# A helical minibinder against a Paenibacillaceae dehydrogenase

A site that mixes exposed nonpolar groups with charged side chains poses a double problem: a binder must cover the former closely without stranding the latter away from water or a partner. The target here, a dehydrogenase from Paenibacillaceae (possibly a single domain of it), presented such a surface on its helices and an adjoining loop.

Target sequence: MKHQAKNQQPELPKARNIRRTCQSELYRAIKRMKVWIPEDKVKAAEKLYFQKVAANLVWIHENRSNRQKQLEWWEAHVCDELVAILEVDRQRFADAFKDAYGG

Starting 94-residue minibinder: HFIEELYELSQKINQLAIEVAEAIFDNAPKERLEELLEKQDELYSQLMELNKKVEASPGDEDYEFEKMLVETLKKQLRILRSFIKEELEKIKKQ

Folding the sequences together gives this model.
């Protein structure tokens, strides 16, 4: 039994794992901002983020080990739309997201 | 000419991805997921028809980019099909 340490398997990504990752990344960023955001806005932002990732899956999968490149993509193509939905300060959100993304 | 058709098809595939993600997020019923699977099949067929034209074109000097884009779109469509089927399996197990 080889263990469940999953790594370098070239399988197609699974929707439930991608959705869960999007949810977690967004939640951690929001938590770091320490502001209250209505649940309907958080859920709308989560859906938008998942849609953006779904539309770019090949690129994201091929660059999955390059965090800096993925953050640059996120800031260029995703951040502004999330800010619009969440109605938060862009700089605070971007900083919180990048901090949470690294670990 | 091929690049314009490939861009148009790429836009349709991106729209399908948005609809698939929405369906998954909203726990769409089986009928919607089956509709999305039919759309995926149609787009895949359109991509294969366009790929045949790209491969058969002797006078076009810049085939490499089109071939790479076709491969990227094929991978995207395969992933979307997997997403739809995974969701259908979840409904089957309820």
């Amino acid at each position: 039994m080889k263990h469940q340490a999953k790594n370098q398997q070239p399988e197609l990504p699974k929707a439930r794992n991608i959705r869960r990752t999007c949810q977690s990344e967004l939640y951690r960023a929001i938590k770091r901002m320490k502001v209250w955001i209505p649940e309907d806005k958080v859920k709308a932002a989560e859906k938008l983020y998942f849609q953006k990732v779904a539309a770019n899956l090949v690129w994201i999968h091929e660059n999955r080990s390059n965090r800096q490149k993925q953050l640059e993509w996120w800031e260029a193509h995703v951040c502004d739309e999330l800010v619009a939905i969440l109605e938060v300060d862009r700089q605070r959100f971007a900083d919180a997201f990048k901090d949470a993304y690294g670990g | 000419h091929f690049i314009e058709e490939l861009y148009e098809l790429s836009q349709k595939i991106n729209q399908l991805a948005i609809e698939v993600a929405e369906a998954i997020f909203d726990n769409a019923p089986k009928e919607r997921l089956e509709e999305l699977l039919e759309k995926q099949d149609e787009l895949y067929s359109q991509l294969m028809e366009l790929n045949k034209k790209v491969e058969a074109s002797p006078g076009d000097e810049d085939y490499e980019f089109e071939k790479m884009l076709v491969e990227t779109l094929k991978k995207q469509l395969r992933i979307l099909r997997s997403f739809i089927k995974e969701e259908l399996e979840k409904i089957k197990k309820q």

All structures and binding changes described here were computed, and none was measured in the laboratory.

In the starting model, binder helix 1 lay along target F50, Q51 and A55, with its E22 and D26 forming salt bridges to target K47. Binder helix 3 ran from target V58 and E62 to the loop formed by L12, P13 and K14. A script chose the substitutions, and each trial was made on, and compared with, the best design so far, called the template. Substitutions always refer to the binder.

## Helix 3 and the target loop

Trial 1 introduced F83->W, which was predicted to boost binding greatly. The phenylalanine, on helix 3, had rested against target K14, A15, I18 and L57. Tryptophan kept these partners, extended to F50 and A54, and formed a hydrogen bond to the backbone of P13, while binder A17 gained contact with target A54. The larger indole ring probably filled this mostly nonpolar recess more completely, and its NH offered a donor that phenylalanine lacks. This design became the template.

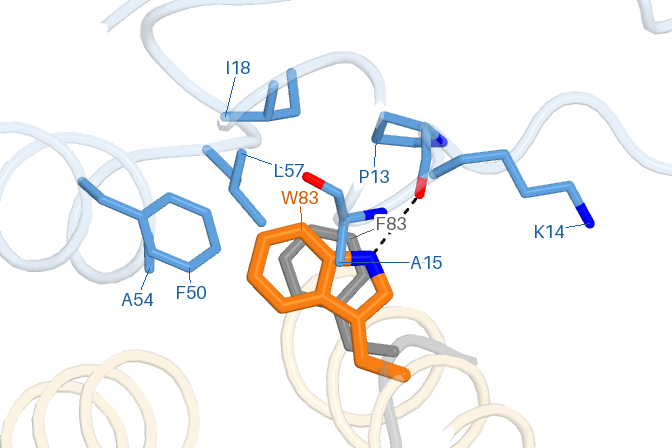
The F83->W substitution among target P13, K14, A15, I18, F50, A54 and L57, with the old side chain in gray, the new one in orange and target residues in blue. Throughout, dashed lines are the polar contacts of just the one model drawn; the text counts only contacts that most of the models share.

Trial 2, K75->N, gave a poorer predicted binder and was not kept. Earlier along helix 3, the lysine had lain against target V58, which asparagine only grazed. Lysine's methylene chain can serve as a nonpolar surface, and the shorter, polar amide apparently could not replace it.

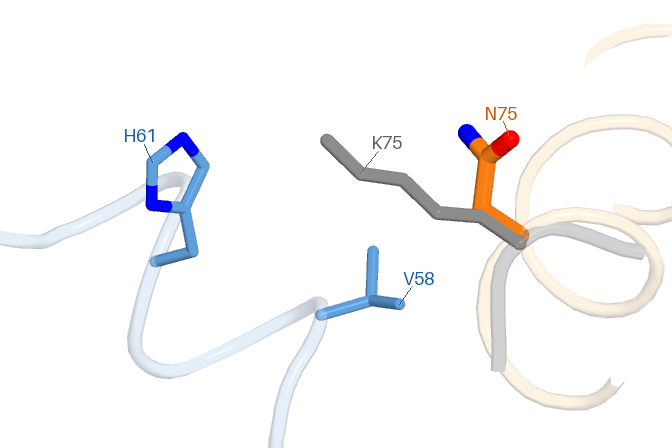
The K75->N substitution beside target V58 and H61.

## Helix 1 around target F50 and K47

With I24->M in trial 3, predicted binding was sharply reduced, and the template stood. Isoleucine had packed against target F50, whereas methionine touched A15 instead, and binder W83 lost its contact with target K14. Both residues are hydrophobic, so shape is the likelier explanation: the flexible, unbranched chain settled elsewhere and may have disturbed the nearby tryptophan.

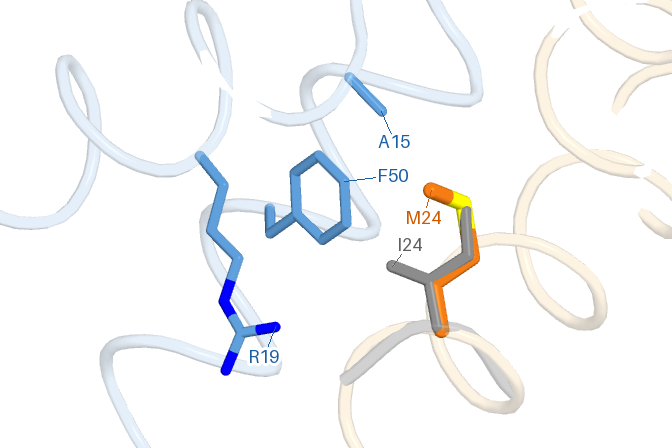
The I24->M substitution with target A15, R19 and F50.

Trial 4 tested F25->I, which was predicted to diminish binding greatly and was discarded. The phenyl ring had lain against target R19, E46 and K47. Isoleucine retained R19 and K47 and touched F50, but no longer reached E46. Long charged side chains have aliphatic stems that can pack against a flat ring, and a compact, branched residue presumably fitted them less well.

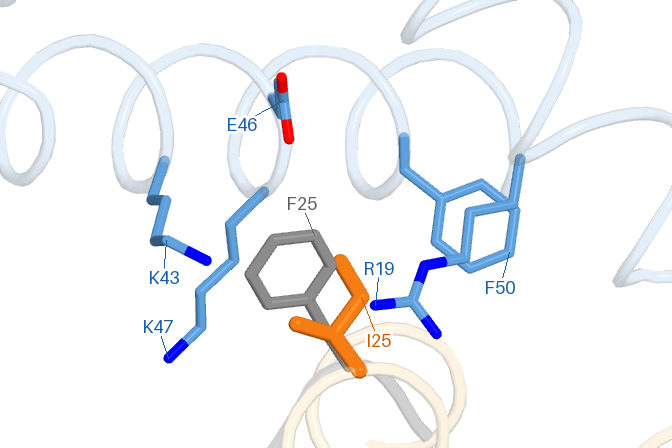
The F25->I substitution among target R19, K43, E46, K47 and F50.

In trial 5, D26->E produced a poorer predicted binder, so aspartate stayed. Either acid formed a salt bridge with target K47, and binder F25 even gained contact with target K43. The contacts therefore do not explain the loss, although a longer, more mobile side chain might hold the same ion pair less favorably.

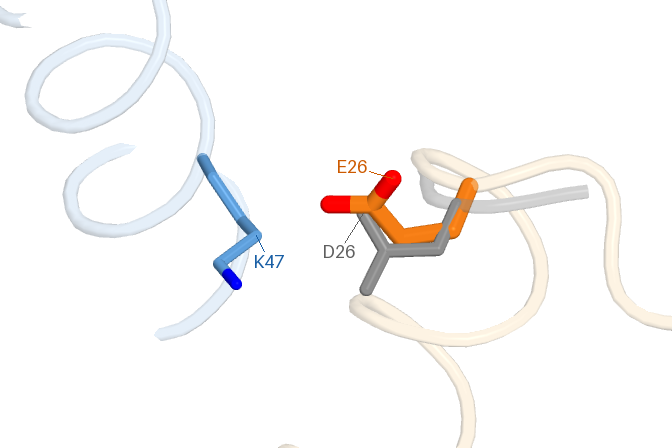
The D26->E substitution next to target K47.

## The faces of helices 1 and 3

Trial 6 combined A17->K with K75->P and yielded a much poorer predicted binder, which was dropped. In the template, binder A17 sat against target A54 and A55, and binder K75 against target V58. The variant could not be placed reliably on the target, so its contacts are unknown. Lysine may have been too large for the space an alanine had occupied, and proline, lacking a backbone NH, may have distorted helix 3. Either could have been responsible.

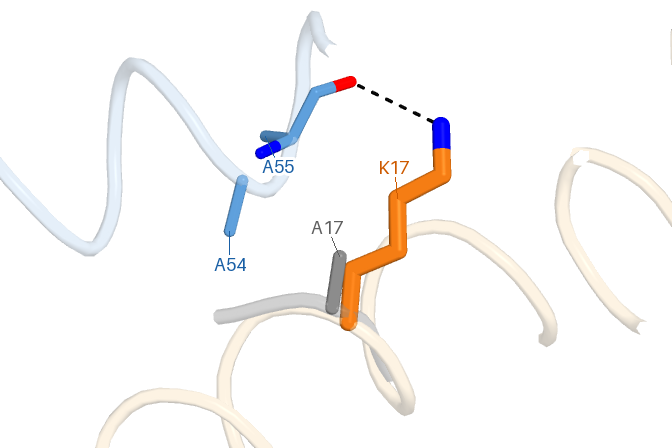
The A17->K substitution near target A54 and A55.

The pair A17->S and F25->L, in trial 7, greatly reduced predicted binding and was also set aside. Serine kept target A55 but lost A54. Leucine, like isoleucine before it, contacted target R19, K47 and F50 but not E46. In addition, binder I24 lost target F50, and binder Q76 lost its hydrogen bond to the backbone of target A55. The result agreed with a preference for phenylalanine at position 25, but the cost of placing a hydroxyl against the target's alanines could not be separated from it.

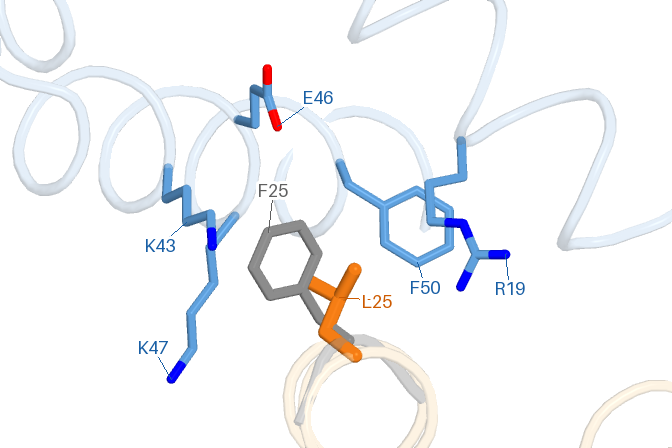
The F25->L substitution among target R19, K43, E46, K47 and F50.

Trial 8 made I18->H and Q76->V, together predicted to diminish binding severely, and neither was retained. On helix 1, histidine preserved both the packing and the backbone hydrogen bond that isoleucine had made with target Q51. On helix 3, glutamine had hydrogen-bonded to the backbone of target A54 and A55, whereas valine only packed against V58. Binder F25 gained target K43. Leaving those backbone groups without a partner is a plausible cause, though the more polar residue at position 18 may have contributed.

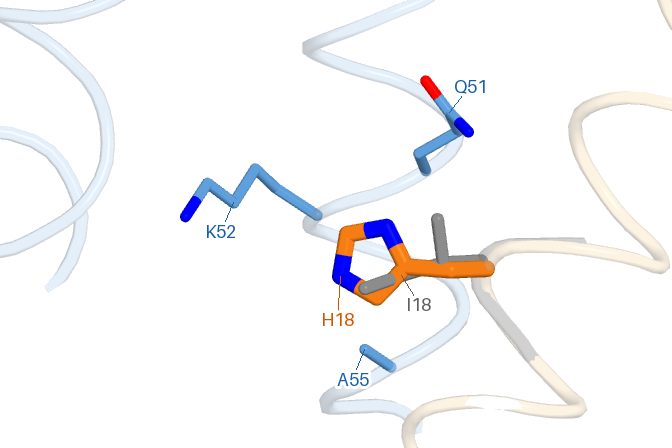
The I18->H substitution beside target Q51, K52 and A55.

In trial 9, E22->D and I24->T on helix 1 gave a far poorer predicted binder, leaving the template in place. Aspartate maintained the glutamate's packing and salt bridge with target K47. Threonine gave up isoleucine's firm contact with target F50 and merely brushed A15, R19 and F50. The visible loss was thus at position 24, where a smaller, polar residue would cover an aromatic ring poorly, but an effect of the shorter acid was not excluded.

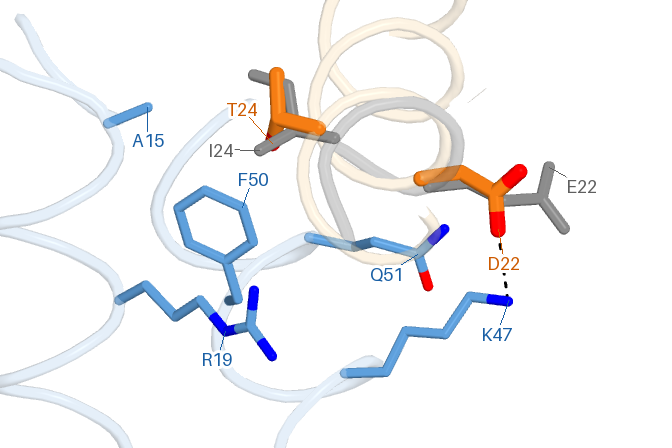
The E22->D and I24->T substitutions with target A15, R19, K47, F50 and Q51.

Predicted binding fell steeply with I18->M and W83->M in trial 10, and the pair was rejected. No dependable binding arrangement emerged to compare with the template, in which binder I18 met target Q51 and binder W83 filled the recess by the loop. Methionine has neither the broad ring nor the NH of tryptophan. Given trial 1, position 83 was the likelier source of the loss, although this trial did not isolate it.

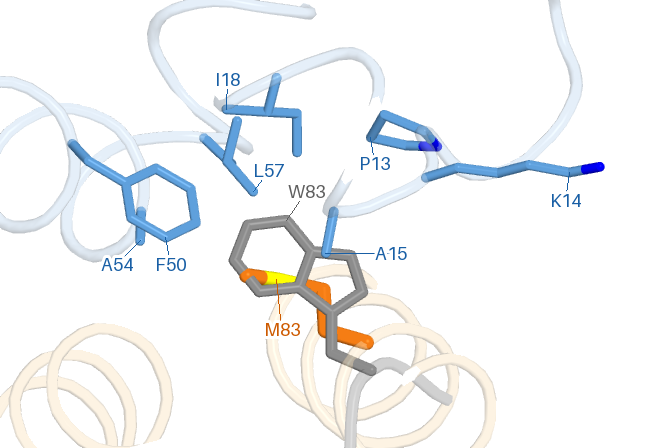
The W83->M substitution among target P13, K14, A15, I18, F50, A54 and L57.

Trial 11 paired F25->W with Q76->I; the result was a much poorer predicted binder and was not carried forward. Tryptophan kept the phenylalanine's contacts with target R19, E46 and K47 and added Q23 and F50. Isoleucine, like valine, packed on target V58 in place of glutamine's hydrogen bonds to the target backbone. The wider contact at position 25 was either unhelpful in itself or outweighed by the change at position 76.

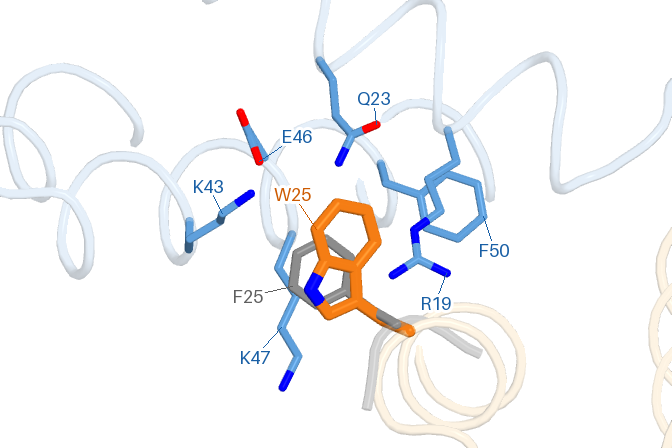
The F25->W substitution among target R19, Q23, K43, E46, K47 and F50.

## The polar flank and the periphery

In trial 12, E22->Q was predicted to diminish binding greatly, and glutamate was kept. Glutamine still packed against target K47, but the salt bridge was gone. Because the two side chains are nearly the same size, this comparison pointed to the negative charge as the important feature, even with binder D26 available to the same lysine.

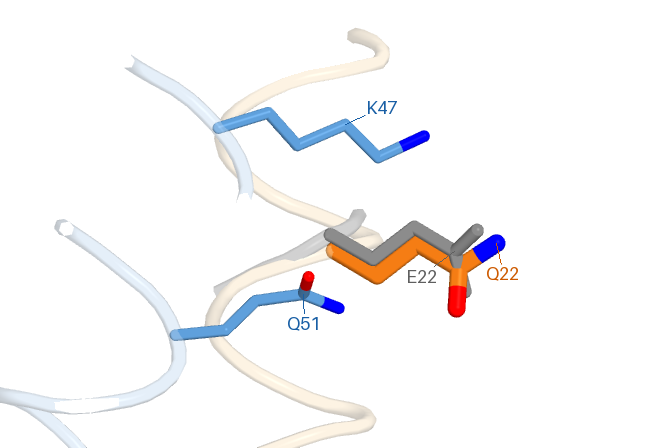
The E22->Q substitution beside target K47 and Q51.

Trial 13 introduced N14->A and K90->E, and predicted binding was improved. Position 14, on helix 1, only skimmed target A55 as either residue, and position 90, on helix 3, had no persistent target contact before or after. Binder F25 gained target K43, but that had also happened in poorer designs, so the contacts offer little explanation. Alanine favors helices more than asparagine does, and an added acid might suit a site rich in lysine and arginine, but neither idea was tested separately. Both substitutions entered the template.

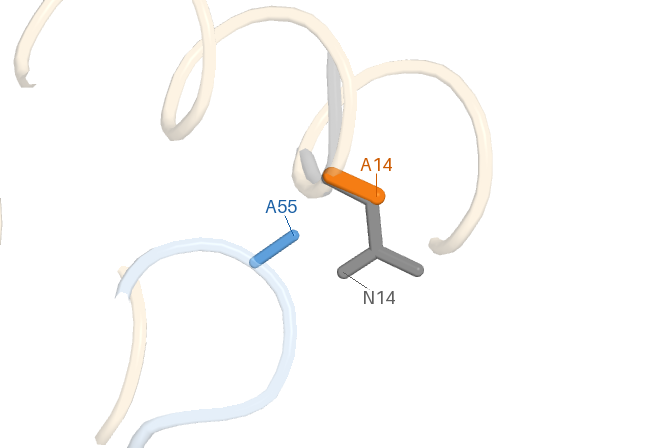
The N14->A substitution near target A55.

## Around target Q51 to V58

Predicted binding was essentially unchanged by I18->L in trial 14, and the template kept isoleucine. Leucine reproduced the packing and backbone hydrogen bond with target Q51. A bond made through the main chain need not depend on side-chain branching, which may be why the exchange was tolerated.

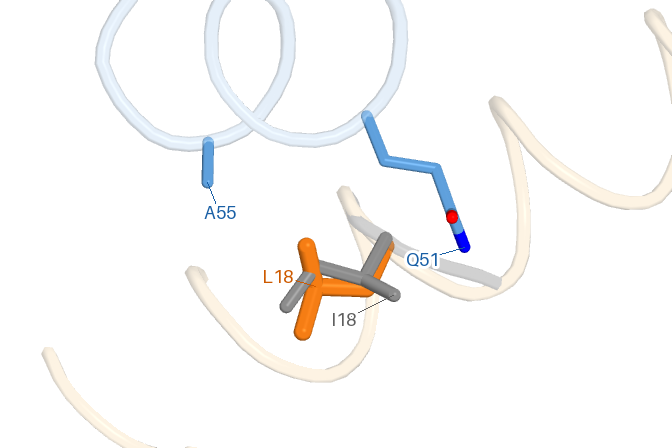
The I18->L substitution beside target Q51 and A55.

Trial 15, I18->M with Q76->H, gave a better predicted binder that became the template. Methionine retained the interactions with target Q51 and also reached A55. Glutamine at position 76 had been hydrogen-bonded to the backbone of target A55 and packed on V58; histidine bonded to the backbone of A54 and packed on A55, L57 and V58. Target A55 also gained binder A14 and lost binder A17. Unlike valine or isoleucine, histidine could apparently add packing while still satisfying the target backbone, though the gain cannot be assigned to either substitution alone. The result also strengthened the suspicion that losing tryptophan had caused the drop in trial 10.

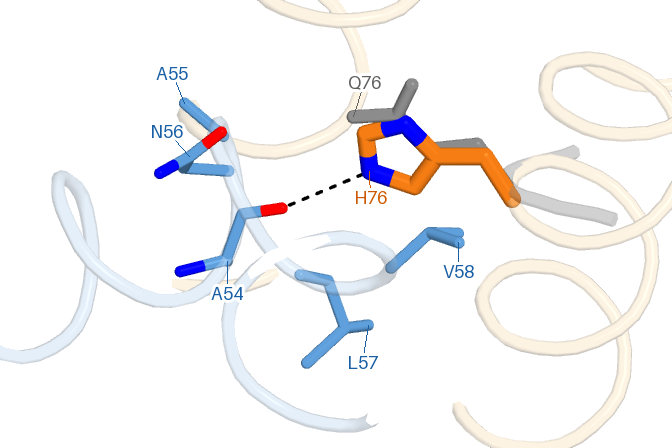
The Q76->H substitution with target A54, A55, N56, L57 and V58.

In trial 16, A21->I and S82->K were predicted to diminish binding greatly and were not adopted. On helix 1, isoleucine kept alanine's contacts with target F50 and Q51 and added A54. On helix 3, lysine packed against target L12, which serine had scarcely touched. Elsewhere, binder I24 lost target F50, binder R78 lost target L12, and binder K75 lost the salt bridge to target E62 that it made in this template. Isoleucine may have wedged the surfaces apart, or lysine may have displaced the arginine; the two effects were not separated.

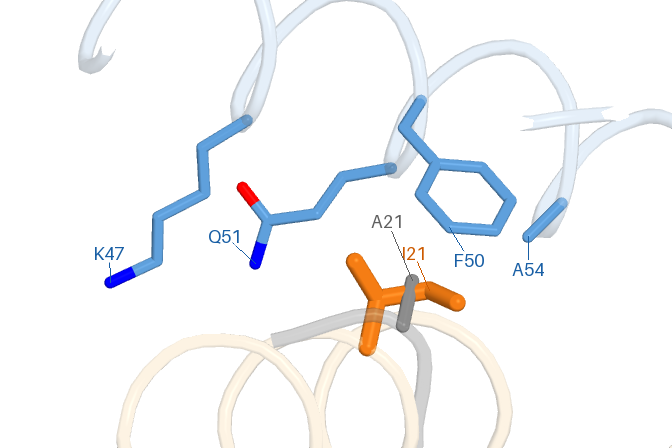
The A21->I substitution among target K47, F50, Q51 and A54.

## What the site favors

The best design was that of trial 15, carrying N14->A, I18->M, Q76->H, F83->W and K90->E. It was a far better predicted binder than the starting design, and its interface was modelled with confidence.

Final sequence: HFIEELYELSQKIAQLAMEVAEAIFDNAPKERLEELLEKQDELYSQLMELNKKVEASPGDEDYEFEKMLVETLKKHLRILRSWIKEELEEIKKQ

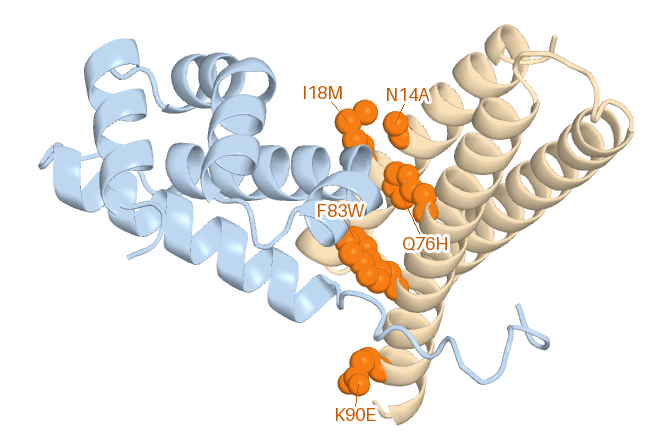
The final complex, with the target in pale blue, the binder in pale orange and side chains that differ from the start as orange spheres.

The predictions favored a large aromatic donor, tryptophan, at binder position 83, filling the recess by target A15, I18, F50, A54 and L57 and bonding to the backbone of P13. On helix 1 they favored isoleucine at 24 against target F50, phenylalanine at 25 across target R19, K43, E46 and K47, and glutamate at 22 with aspartate at 26 to pair with target K47. On helix 3 they favored lysine at 75 over target V58, and at 76 a side chain able to hydrogen-bond to the target backbone near A54. Binder position 18 accepted several nonpolar residues.

Single substitutions argued against neutralizing position 22, lengthening 26, shortening 75, or exchanging the shapes at 24 and 25 for other hydrophobic ones. On the weaker evidence of paired substitutions, the predictions also favored keeping alanine at 17 and 21, and avoiding purely aliphatic residues at 76 and proline within helix 3.